The surface this binder covers is a mixed one. One side is the outer face of a helix, greasy in places and studded with lysines. Next to it runs the edge of a β-strand, whose exposed backbone can pair with another strand. Loops fill in around them, including a flexible-looking stretch near the start of the chain. The target is a BON domain protein from Planctomycetaceae, and the sequence shown may be only one domain of it. The binder is a nanobody, a single antibody domain that reaches its target mainly through three loops, CDR1, CDR2 and CDR3.

Target sequence: MQKLQEPTLPNDFINRRIESSIHQIGYPQLKTIRCESNGSTLILRGELPSYYQMQLALKIAVKEPWIDQIDNHIRIVPNNLDQHPVY
Starting nanobody: QVQLQESGGGLVQAGGSLRLSCAASGNIDGILRMGWYRQAPGKERELVAGILFDGDINYADSVKGRFTISRDNAKNTVYLQMNSLKPEDTAVYYCAVLSLSSTGGNRARLYWGQGTQVTVSS

Predicted complex (target, then binder):
């Protein structure tokens, strides 16, 4: 199966567009999400407090027509972030 | 995984219409997007139309107003109604599904049909 070719636009421009769309959803933690692309693979990284917010980020990513694959490296870190013991 | 069965291609004169169908089966619970791509001889494969899991639709600029994508959720089937066909629409049309892998759910990837030929004569 032949892979799709990405447009000639710089990857950095495309990644920033996707990030901006995710950041504009309105949850503060979504602003931690960063996008990288490697050919036709989109890689998502960051920390979110719930699977619901992760699904919102994924919804933006799946709109991109050039993507063959999404690698989701977003970690779920529940909102109880006050402190943990330091040793 | 996801299996895809396409139908509806053929030969048509310019200005004519065709309707493509694609039925998805197998592990369909992870489908995030269904759609149609096309590849003309000597060109790269391009997205024609896609429909997301929430019903949002997108089209390539070259087909807006002429092509309509729709989905029958009960049958897990996506359709592409192609009207006002032009010779430049001649290509192999592929059904494609972006779906989560069955392992872990970390990765979504594109699954492809075998393609159906659409030929538009002038």
């Amino acid at each position: 199966m032949q892979k799709l070719q990405e447009p000639t636009l710089p990857n950095d421009f495309i990644n920033r567009r996707i990030e901006s769309s995710i950041h504009q959803i309105g949850y503060p933690q979504l602003k931690t999400i960063r996008c990288e692309s490697n050919g036709s693979t989109l890689i998502l990284r960051g920390e979110l407090p719930s699977y619901y917010q992760m699904q919102l980020a994924l919804k933006i990513a799946v709109k991109e027509p050039w993507i063959d694959q999404i690698d989701n490296h977003i970690r779920i870190v529940p909102n109880n972030l006050d402190q943990h013991p330091v040793y | 995984q996801v299996q895809l069965q396409e139908s509806g291609g053929g030969l048509v004169q310019a200005g004519g219409s065709l309707r493509l169908s694609c039925a998805a089966s197998g592990n369909i619970d992870g489908i995030l997007r269904m759609g149609w791509y096309r590849q003309a001889p000597g060109k790269e494969r391009e997205l024609v139309a896609g429909i997301l899991f929430d019903g949002d639709i997108n089209y390539a600029d070259s087909v807006k107003g002429r092509f309509t994508i729709s989905r029958d959720n009960a049958k897990n089937t996506v359709y592409l109604q192609m009207n006002s066909l032009k010779p430049e629409d001649t290509a192999v049309y592929y059904c494609a599904v972006l779906s989560l892998s069955s392992t872990g759910g970390n990765r979504a990837r594109l699954y492809w049909g075998q393609g159906t030929q659409v030929t538009v004569s002038s």

Residues are numbered straight along each chain, not by an antibody scheme. Nothing here was tested in the lab: the structures are computed, and so is every verdict on binding.

In the starting model, the binder's CDR3 lies along the target's strand, with backbone hydrogen bonds from Asn106, Ala108 and Leu110 to the target's Asn72, Ile70 and Asp68. Binder Arg107 forms a salt bridge with target Asp71. On the helix side, binder Leu32, Leu52 and Leu98 gather around target Val62, while binder Asp54 pairs with target Lys59. Binder Arg33 hydrogen-bonds to the backbone of target Val62 and Glu64. The framework contributes too: Tyr37, Arg45 and Trp112 rest against target Leu4, and Leu47 against target Pro65.

Each trial below changes the running best, which at first is the starting nanobody.

## Trial 1: A108N

Ala108 sits in CDR3, where its backbone hydrogen-bonds with the backbone of target Ile70. The substitution puts a larger, polar side chain there.

Carrying A108N, the binder is probably a much weaker binder than the running best, which stays as it was. The model finds no placement for Asn108 that it trusts. The added size and polarity may suit this spot poorly, though without a settled pose that is only a guess.

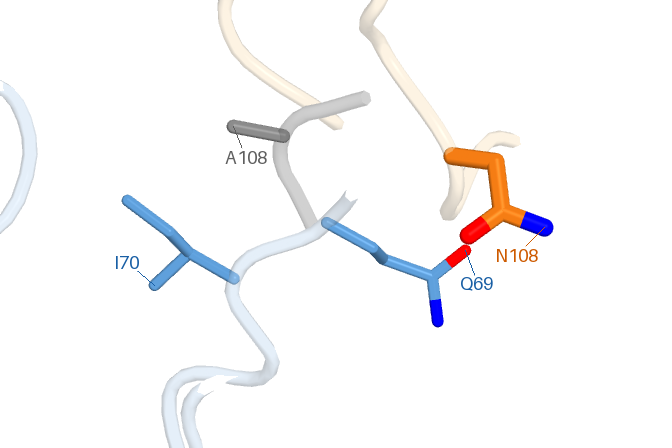
A108N laid onto the earlier design's pose, with the old side chain in gray, the new one in orange and target residues Gln69 and Ile70 in blue. In every panel, a dashed line is a polar contact in that particular model; the text goes by what most predictions agree on, which may be fewer bonds.

## Trial 2: L52I

Leu52, in CDR2, rests against Val62 and Lys63 on the target's helix. Isoleucine is just as greasy but branches closer to the backbone.

What is modeled in this case is L52I, and it appears to enhance binding to the target, so it becomes the running best. Ile52 keeps both contacts and adds Lys59, while the neighboring Phe53 now also meets target Leu58 and Val62. Arg45 loses a hydrogen bond to the backbone of target Gln2. The fuller nonpolar contact with the helix probably outweighs that loss.

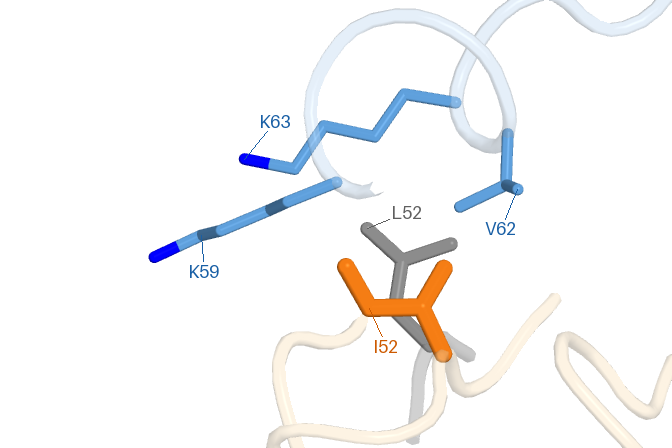
L52I in CDR2, beside target residues Lys59, Val62 and Lys63.

## Trial 3: R33V

Arg33, in CDR1, uses its side chain to hydrogen-bond to the backbone of target Val62 and Glu64. Valine is short and has nothing to hydrogen-bond with.

By the model's reckoning, the R33V variant is a far weaker binder than the running best, which is kept. Val33 gets no reliable placement. Losing the arginine's hydrogen bonds is the likeliest reason.

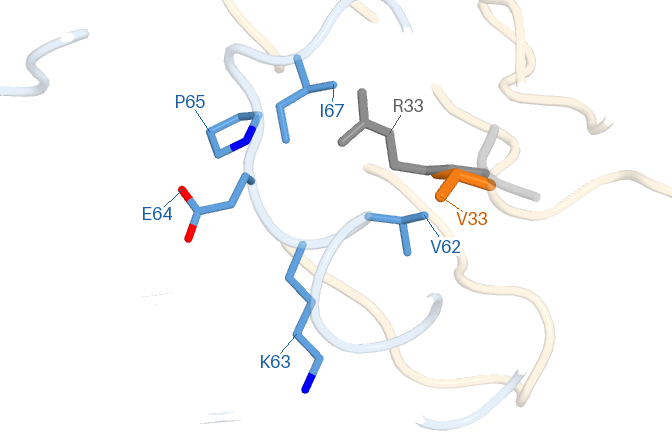
R33V in CDR1, with target residues Val62, Lys63, Glu64, Pro65 and Ile67.

## Trial 4: R33L

The same arginine, with the same two partners on the target's backbone, now gives way to leucine, which is longer than valine but still nonpolar.

For the R33L variant, the interface with the target is predicted to bind much worse, and the running best is unchanged. Again the model cannot settle the new side chain. Leucine's extra bulk does not stand in for hydrogen bonding, which fits the idea that polarity matters here.

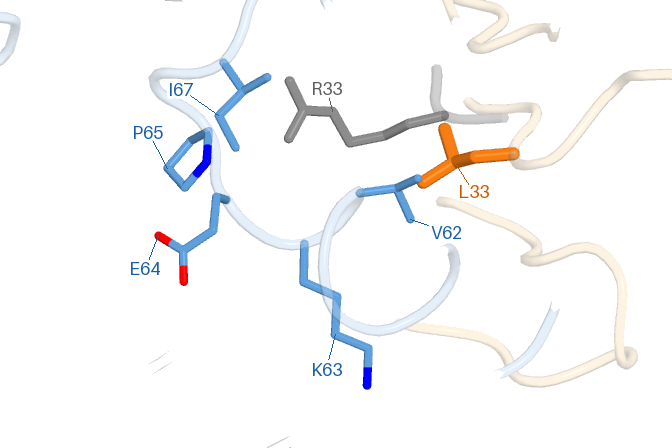
R33L in CDR1, with target residues Val62, Lys63, Glu64, Pro65 and Ile67.

## Trial 5: R33S

Serine at 33 is a different question. It is polar and can hydrogen-bond, but it is far shorter than the arginine that reaches the backbone of target Val62 and Glu64, and it carries no charge.

Carrying R33S, the binder is probably a much weaker binder than the running best, which remains in place. Ser33 has no dependable pose either. Polarity alone seems not to be enough; the arginine's length, its charge or both may be needed.

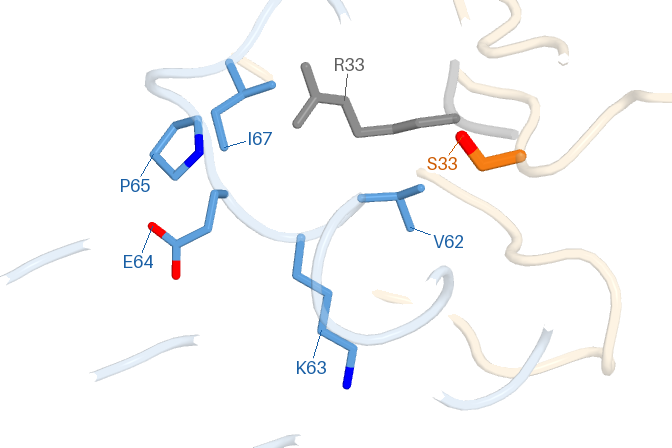
R33S in CDR1, with target residues Val62, Lys63, Glu64, Pro65 and Ile67.

## Trial 6: I52F/L98I/R107Y

Three positions change together. Ile52 touches target Lys59, Val62 and Lys63; Leu98, in CDR3, touches Val62; and Arg107 lies against target Gln69 and forms a salt bridge with Asp71.

What is modeled in this case is I52F/L98I/R107Y, and it appears to impair binding to the target severely. The running best stands. The whole binder shifts on the surface. Phe52 loses Val62, Ile98 keeps it, and Tyr107 touches Gln69 and Asp71 without the salt bridge. Arg33, though unchanged, loses its hydrogen bonds to the target's backbone. That loss may be part of the problem, but the trial cannot say which substitution causes it.

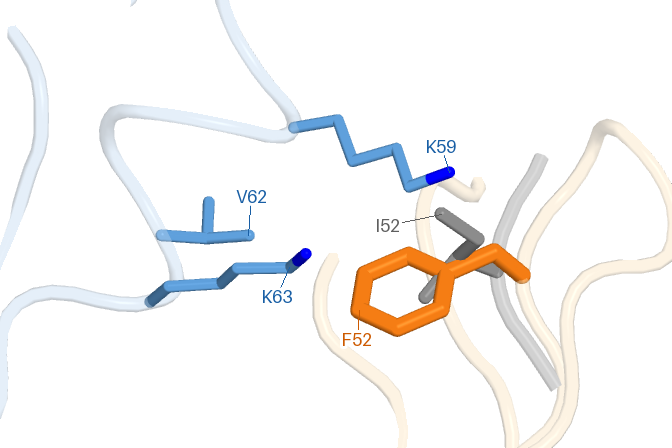
I52F, with the old binder laid onto the new pose, beside target residues Lys59, Val62 and Lys63.

## Trial 7: D56A/A108I/L110K

Asp56, in CDR2, forms salt bridges with target Lys59 and Lys63. Ala108 pairs with the backbone of Ile70, and Leu110 both pairs with the backbone of Asp68 and rests against it.

By the model's reckoning, the D56A/A108I/L110K variant is about as good a binder as the running best, so it is not carried forward. Ala56 has no steady contact. Ile108 keeps its backbone bond and adds side-chain contact with Ile70. Lys110 gains a salt bridge with Asp68 and hydrogen bonds to the backbone of Pro65 and Ile67. The new charge pairing may make up for the one lost at 56, but the three effects cannot be separated.

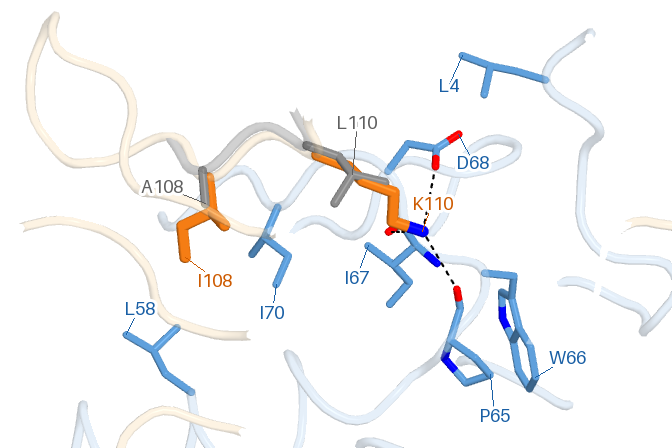
L110K and A108I in CDR3, with target residues Leu4, Leu58, Pro65, Trp66, Ile67, Asp68 and Ile70.

## Trial 8: I52V

Ile52 lies against target Lys59, Val62 and Lys63. Valine has a similar shape but is one carbon smaller.

For the I52V variant, the interface with the target is predicted to bind worse, and the running best keeps its isoleucine. Val52 still meets Val62 and Lys63 but no longer Lys59, and Phe53 loses Leu58 and Val62. The smaller side chain probably leaves this nonpolar patch less well filled.

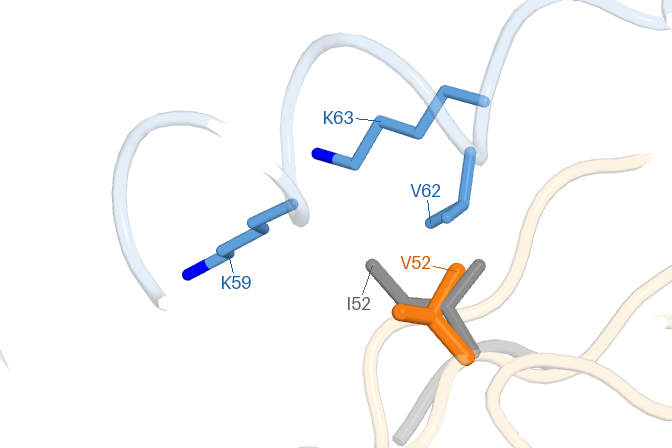
I52V in CDR2, beside target residues Lys59, Val62 and Lys63.

## Trial 9: L110W

Leu110 is back under test, this time alone. Its backbone pairs with that of target Asp68, and its side chain rests against the same residue. Tryptophan is much larger.

Carrying L110W, the binder is probably a much weaker binder than the running best, which does not change. The model gives Trp110 no trustworthy position. Sheer bulk is a plausible cause.

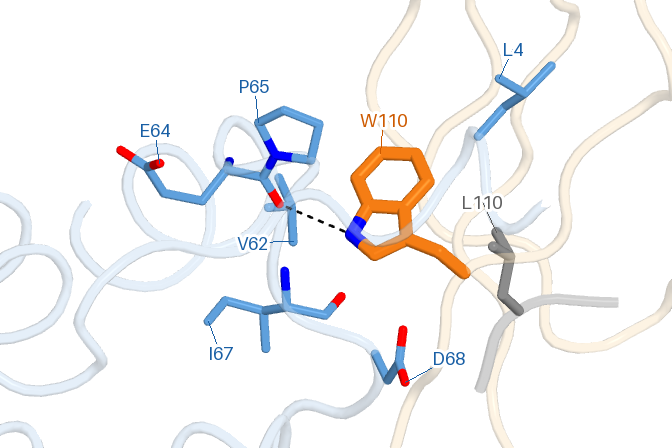
L110W in CDR3, with target residues Leu4, Val62, Glu64, Pro65, Ile67 and Asp68.

## Trial 10: N58L

Asn58, at the far end of CDR2, has no steady contact with the target. Leucine is about the same size but nonpolar.

What is modeled in this case is N58L, and it appears to enhance binding to the target; the running best now carries it. Leu58 rests against target Lys63. The lysine's long hydrocarbon chain can offer a nonpolar surface, which may be why leucine does more here than asparagine.

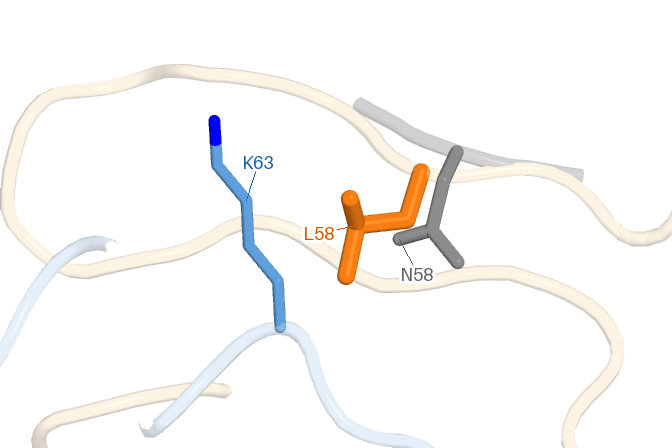
N58L in CDR2, beside target residue Lys63.

## Trial 11: A108P

Ala108 again, with its backbone bonded to that of target Ile70. Proline is nonpolar but stiffens the chain.

By the model's reckoning, the A108P variant is a weaker binder than the running best, which is retained. The backbone bond survives, and Pro108 even gains contact with Ile70. Elsewhere, Phe53 loses target Leu58 and Asp56 loses its salt bridge with Lys59. Those losses may contribute, though they lie away from the substitution itself.

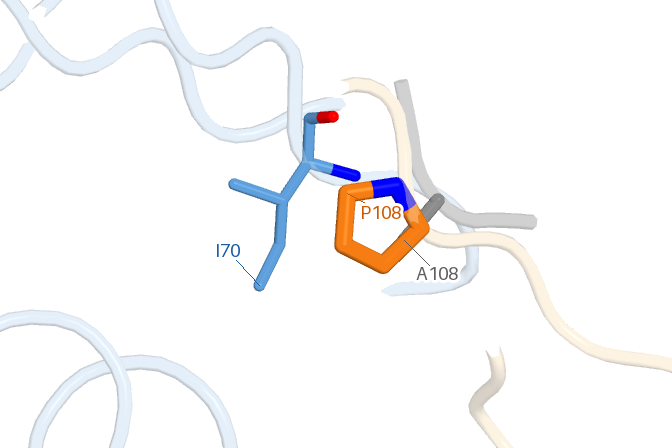
A108P in CDR3, beside target residue Ile70.

## Trial 12: D54R

Asp54, in CDR2, lies against target Lys59 and forms a salt bridge with it. Arginine reverses the charge.

For the D54R variant, the interface with the target is predicted to bind much worse, and the running best holds. Arg54 hydrogen-bonds to target Gln55 instead, and Asn106 loses a hydrogen bond to the backbone of Asn72. A positive charge near Lys59 should repel it, which probably costs more than the new bond returns.

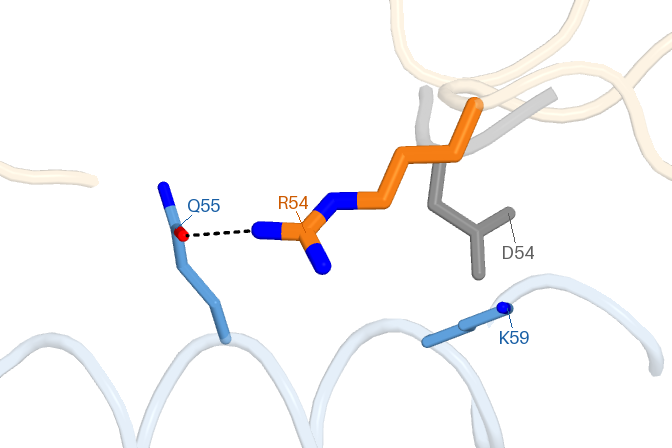
D54R in CDR2, with target residues Gln55 and Lys59.

## Trial 13: L32P/D56H/L98Y

Leu32 in CDR1 and Leu98 in CDR3 both touch target Val62, while Asp56 forms salt bridges with Lys59 and Lys63. All three are replaced at once.

Carrying L32P/D56H/L98Y, the binder is probably a much weaker binder than the running best, which goes forward unaltered. None of the three new residues has a pose the model stands behind. With nonpolar contacts and charge pairing disturbed together, no single substitution can be blamed.

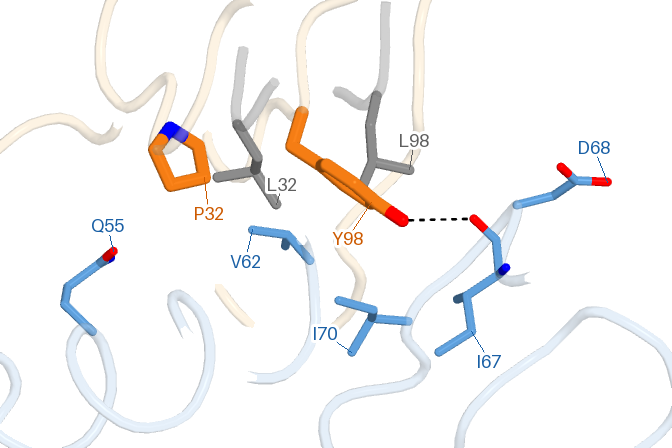
L98Y and L32P, with target residues Gln55, Val62, Ile67, Asp68 and Ile70.

## Trial 14: D54E

Asp54 still pairs with target Lys59. Glutamate keeps the negative charge on a side chain one carbon longer.

What is modeled in this case is D54E, and it appears to impair binding to the target, so aspartate stays in the running best. Glu54 makes only faint contact with Gln55 and Lys59, and Asn106 loses its side-chain contacts with Asn72. The right charge is present, so the extra length is the likelier difficulty.

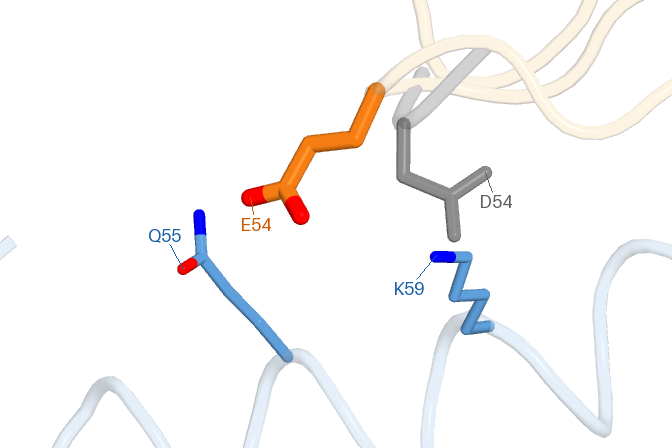
D54E in CDR2, with target residues Gln55 and Lys59.

## Trial 15: L58Y/R107S/A108L

Leu58 rests against target Lys63, Arg107 holds Asp71 by a salt bridge and touches Gln69, and Ala108 pairs with the backbone of Ile70.

By the model's reckoning, the L58Y/R107S/A108L variant is a far weaker binder than the running best, which is left as it is. Tyr58 moves to Pro65. Ser107 hydrogen-bonds to the backbone of Asn72 but cannot replace the salt bridge. Leu108 keeps its backbone bond and gains contact with Ile70. The lost charge pairing may matter, but the substitutions are not tested apart.

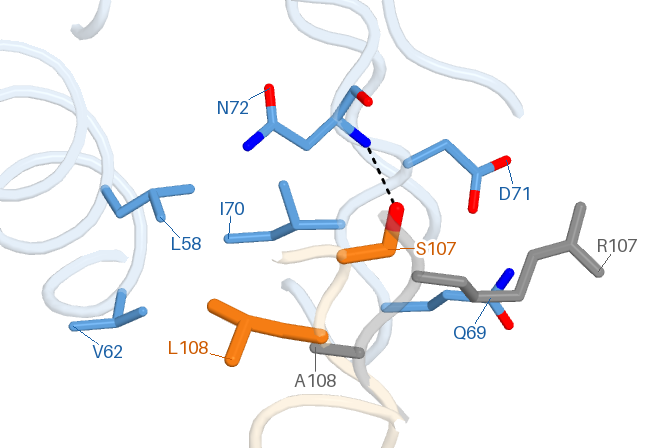
A108L and R107S in CDR3, with target residues Leu58, Val62, Gln69, Ile70, Asp71 and Asn72.

## Trial 16: A108T

Threonine now replaces Ala108, whose backbone pairs with that of target Ile70. It is bulkier than alanine and partly polar.

For the A108T variant, the interface with the target is predicted to bind much worse, and the running best is not replaced. Yet Thr108 keeps the backbone bond, adds a side-chain hydrogen bond to the backbone of Ile70 and rests against that residue. The only loss is Arg109's contact with Gln69. The contacts do not explain so large a drop.

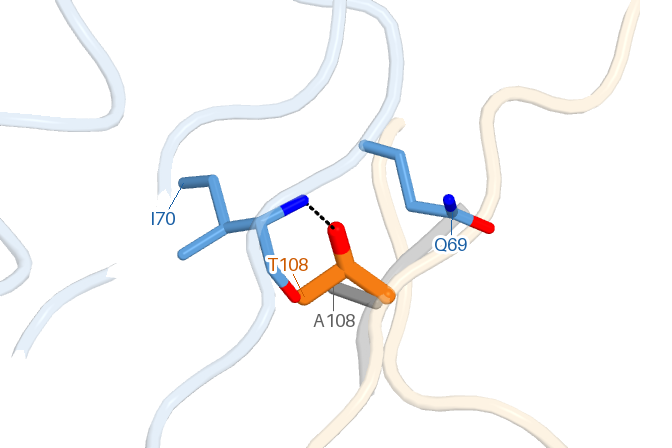
A108T in CDR3, with target residues Gln69 and Ile70.

## Trial 17: L32Y/S102E/A108L

Leu32 touches target Val62, Ser102 in CDR3 has no steady contact, and Ala108 pairs with the backbone of Ile70.

Carrying L32Y/S102E/A108L, the binder is probably a stronger binder than the running best, and it takes over that role. Tyr32 hydrogen-bonds to Gln55 and touches Gln55, Leu58 and Val62. Leu108 keeps the backbone bond and meets Ile70, while Glu102 still touches nothing steadily. Phe53 gives up Leu58 and Val62. Tyrosine's mix of aromatic surface and polar tip suits its new neighbors, but the gain belongs to the set.

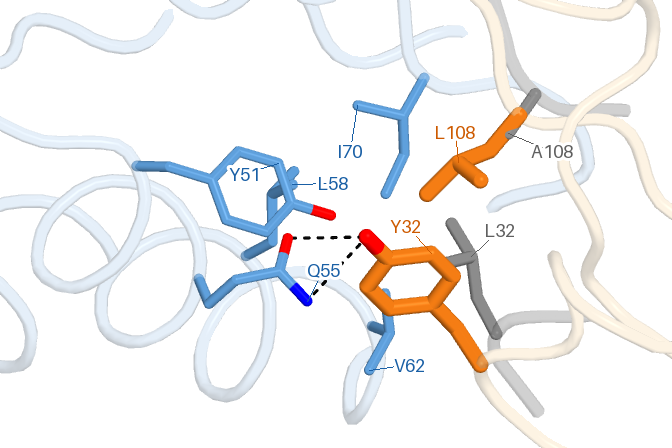
A108L and L32Y, with target residues Tyr51, Gln55, Leu58, Val62 and Ile70.

## Trial 18: R107Y

Arg107 forms the salt bridge with target Asp71 and lies against Gln69. Here tyrosine replaces it alone.

What is modeled in this case is R107Y, and it appears to impair binding to the target; the running best keeps its arginine. Tyr107 hydrogen-bonds to Gln69 and touches Gln69, Ile70 and Asp71. Even so, the salt bridge is gone, along with hydrogen bonds made by Glu44, Arg45 and Asn106 elsewhere. Losing the charge pairing with Asp71 is a likely reason.

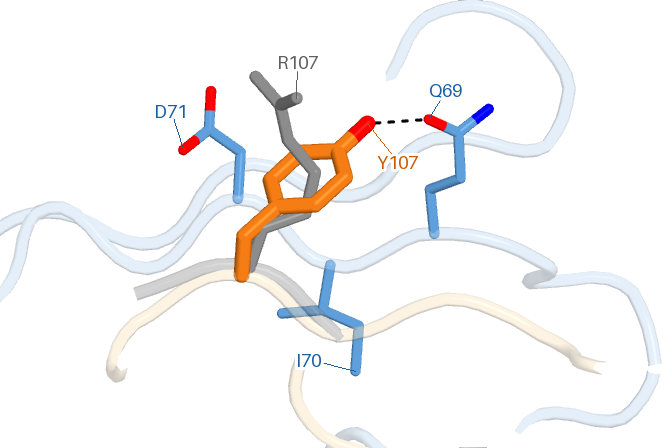
R107Y in CDR3, with target residues Gln69, Ile70 and Asp71.

## The final design

The overall best is the variant from trial 17, which carries L32Y, L52I, N58L, S102E and A108L. It is predicted to bind far better than the starting nanobody, and the model is confident of its interface.

Final nanobody: QVQLQESGGGLVQAGGSLRLSCAASGNIDGIYRMGWYRQAPGKERELVAGIIFDGDILYADSVKGRFTISRDNAKNTVYLQMNSLKPEDTAVYYCAVLSLSETGGNRLRLYWGQGTQVTVSS

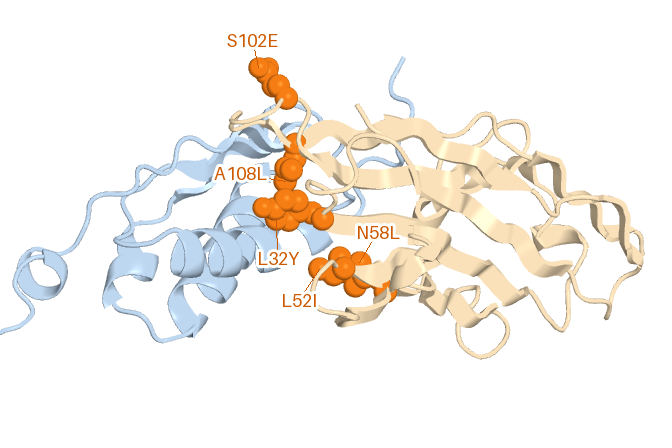
The whole final complex, with the target in pale blue, the binder in pale orange and the side chains that differ from the start as orange spheres.

## What this target wants from a binder

Along the target's strand, the predictions favor a CDR3 that pairs backbone to backbone with Asp68, Ile70 and Asn72. Position 107 favors arginine, opposite Asp71; tyrosine alone is predicted to be weaker. Position 108 is harder to read. Leucine appears in both a predicted gain and a large predicted loss, each time with other changes, while asparagine, proline and threonine are all predicted to weaken binding on their own. At 110, leucine is a sound choice and tryptophan is best avoided; lysine remains possible, having been tried only in a group that came out about even.

Against the helix, position 52 wants a nonpolar side chain of the right size and shape: isoleucine is predicted to beat both leucine and valine. Leucine at 58 adds useful cover over Lys63. Position 54 favors aspartate near Lys59, since reversing the charge is predicted to cost a lot and lengthening the side chain also costs. A negative charge at 56 suits the lysines, but no trial isolates its value. Tyrosine at 32 looks promising beside Gln55, Leu58 and Val62, with the same caution about shared credit.

The clearest warning concerns position 33. Its arginine reaches the target's backbone at Val62 and Glu64, and valine, leucine and serine are each predicted to bind much worse. The predictions favor leaving it alone.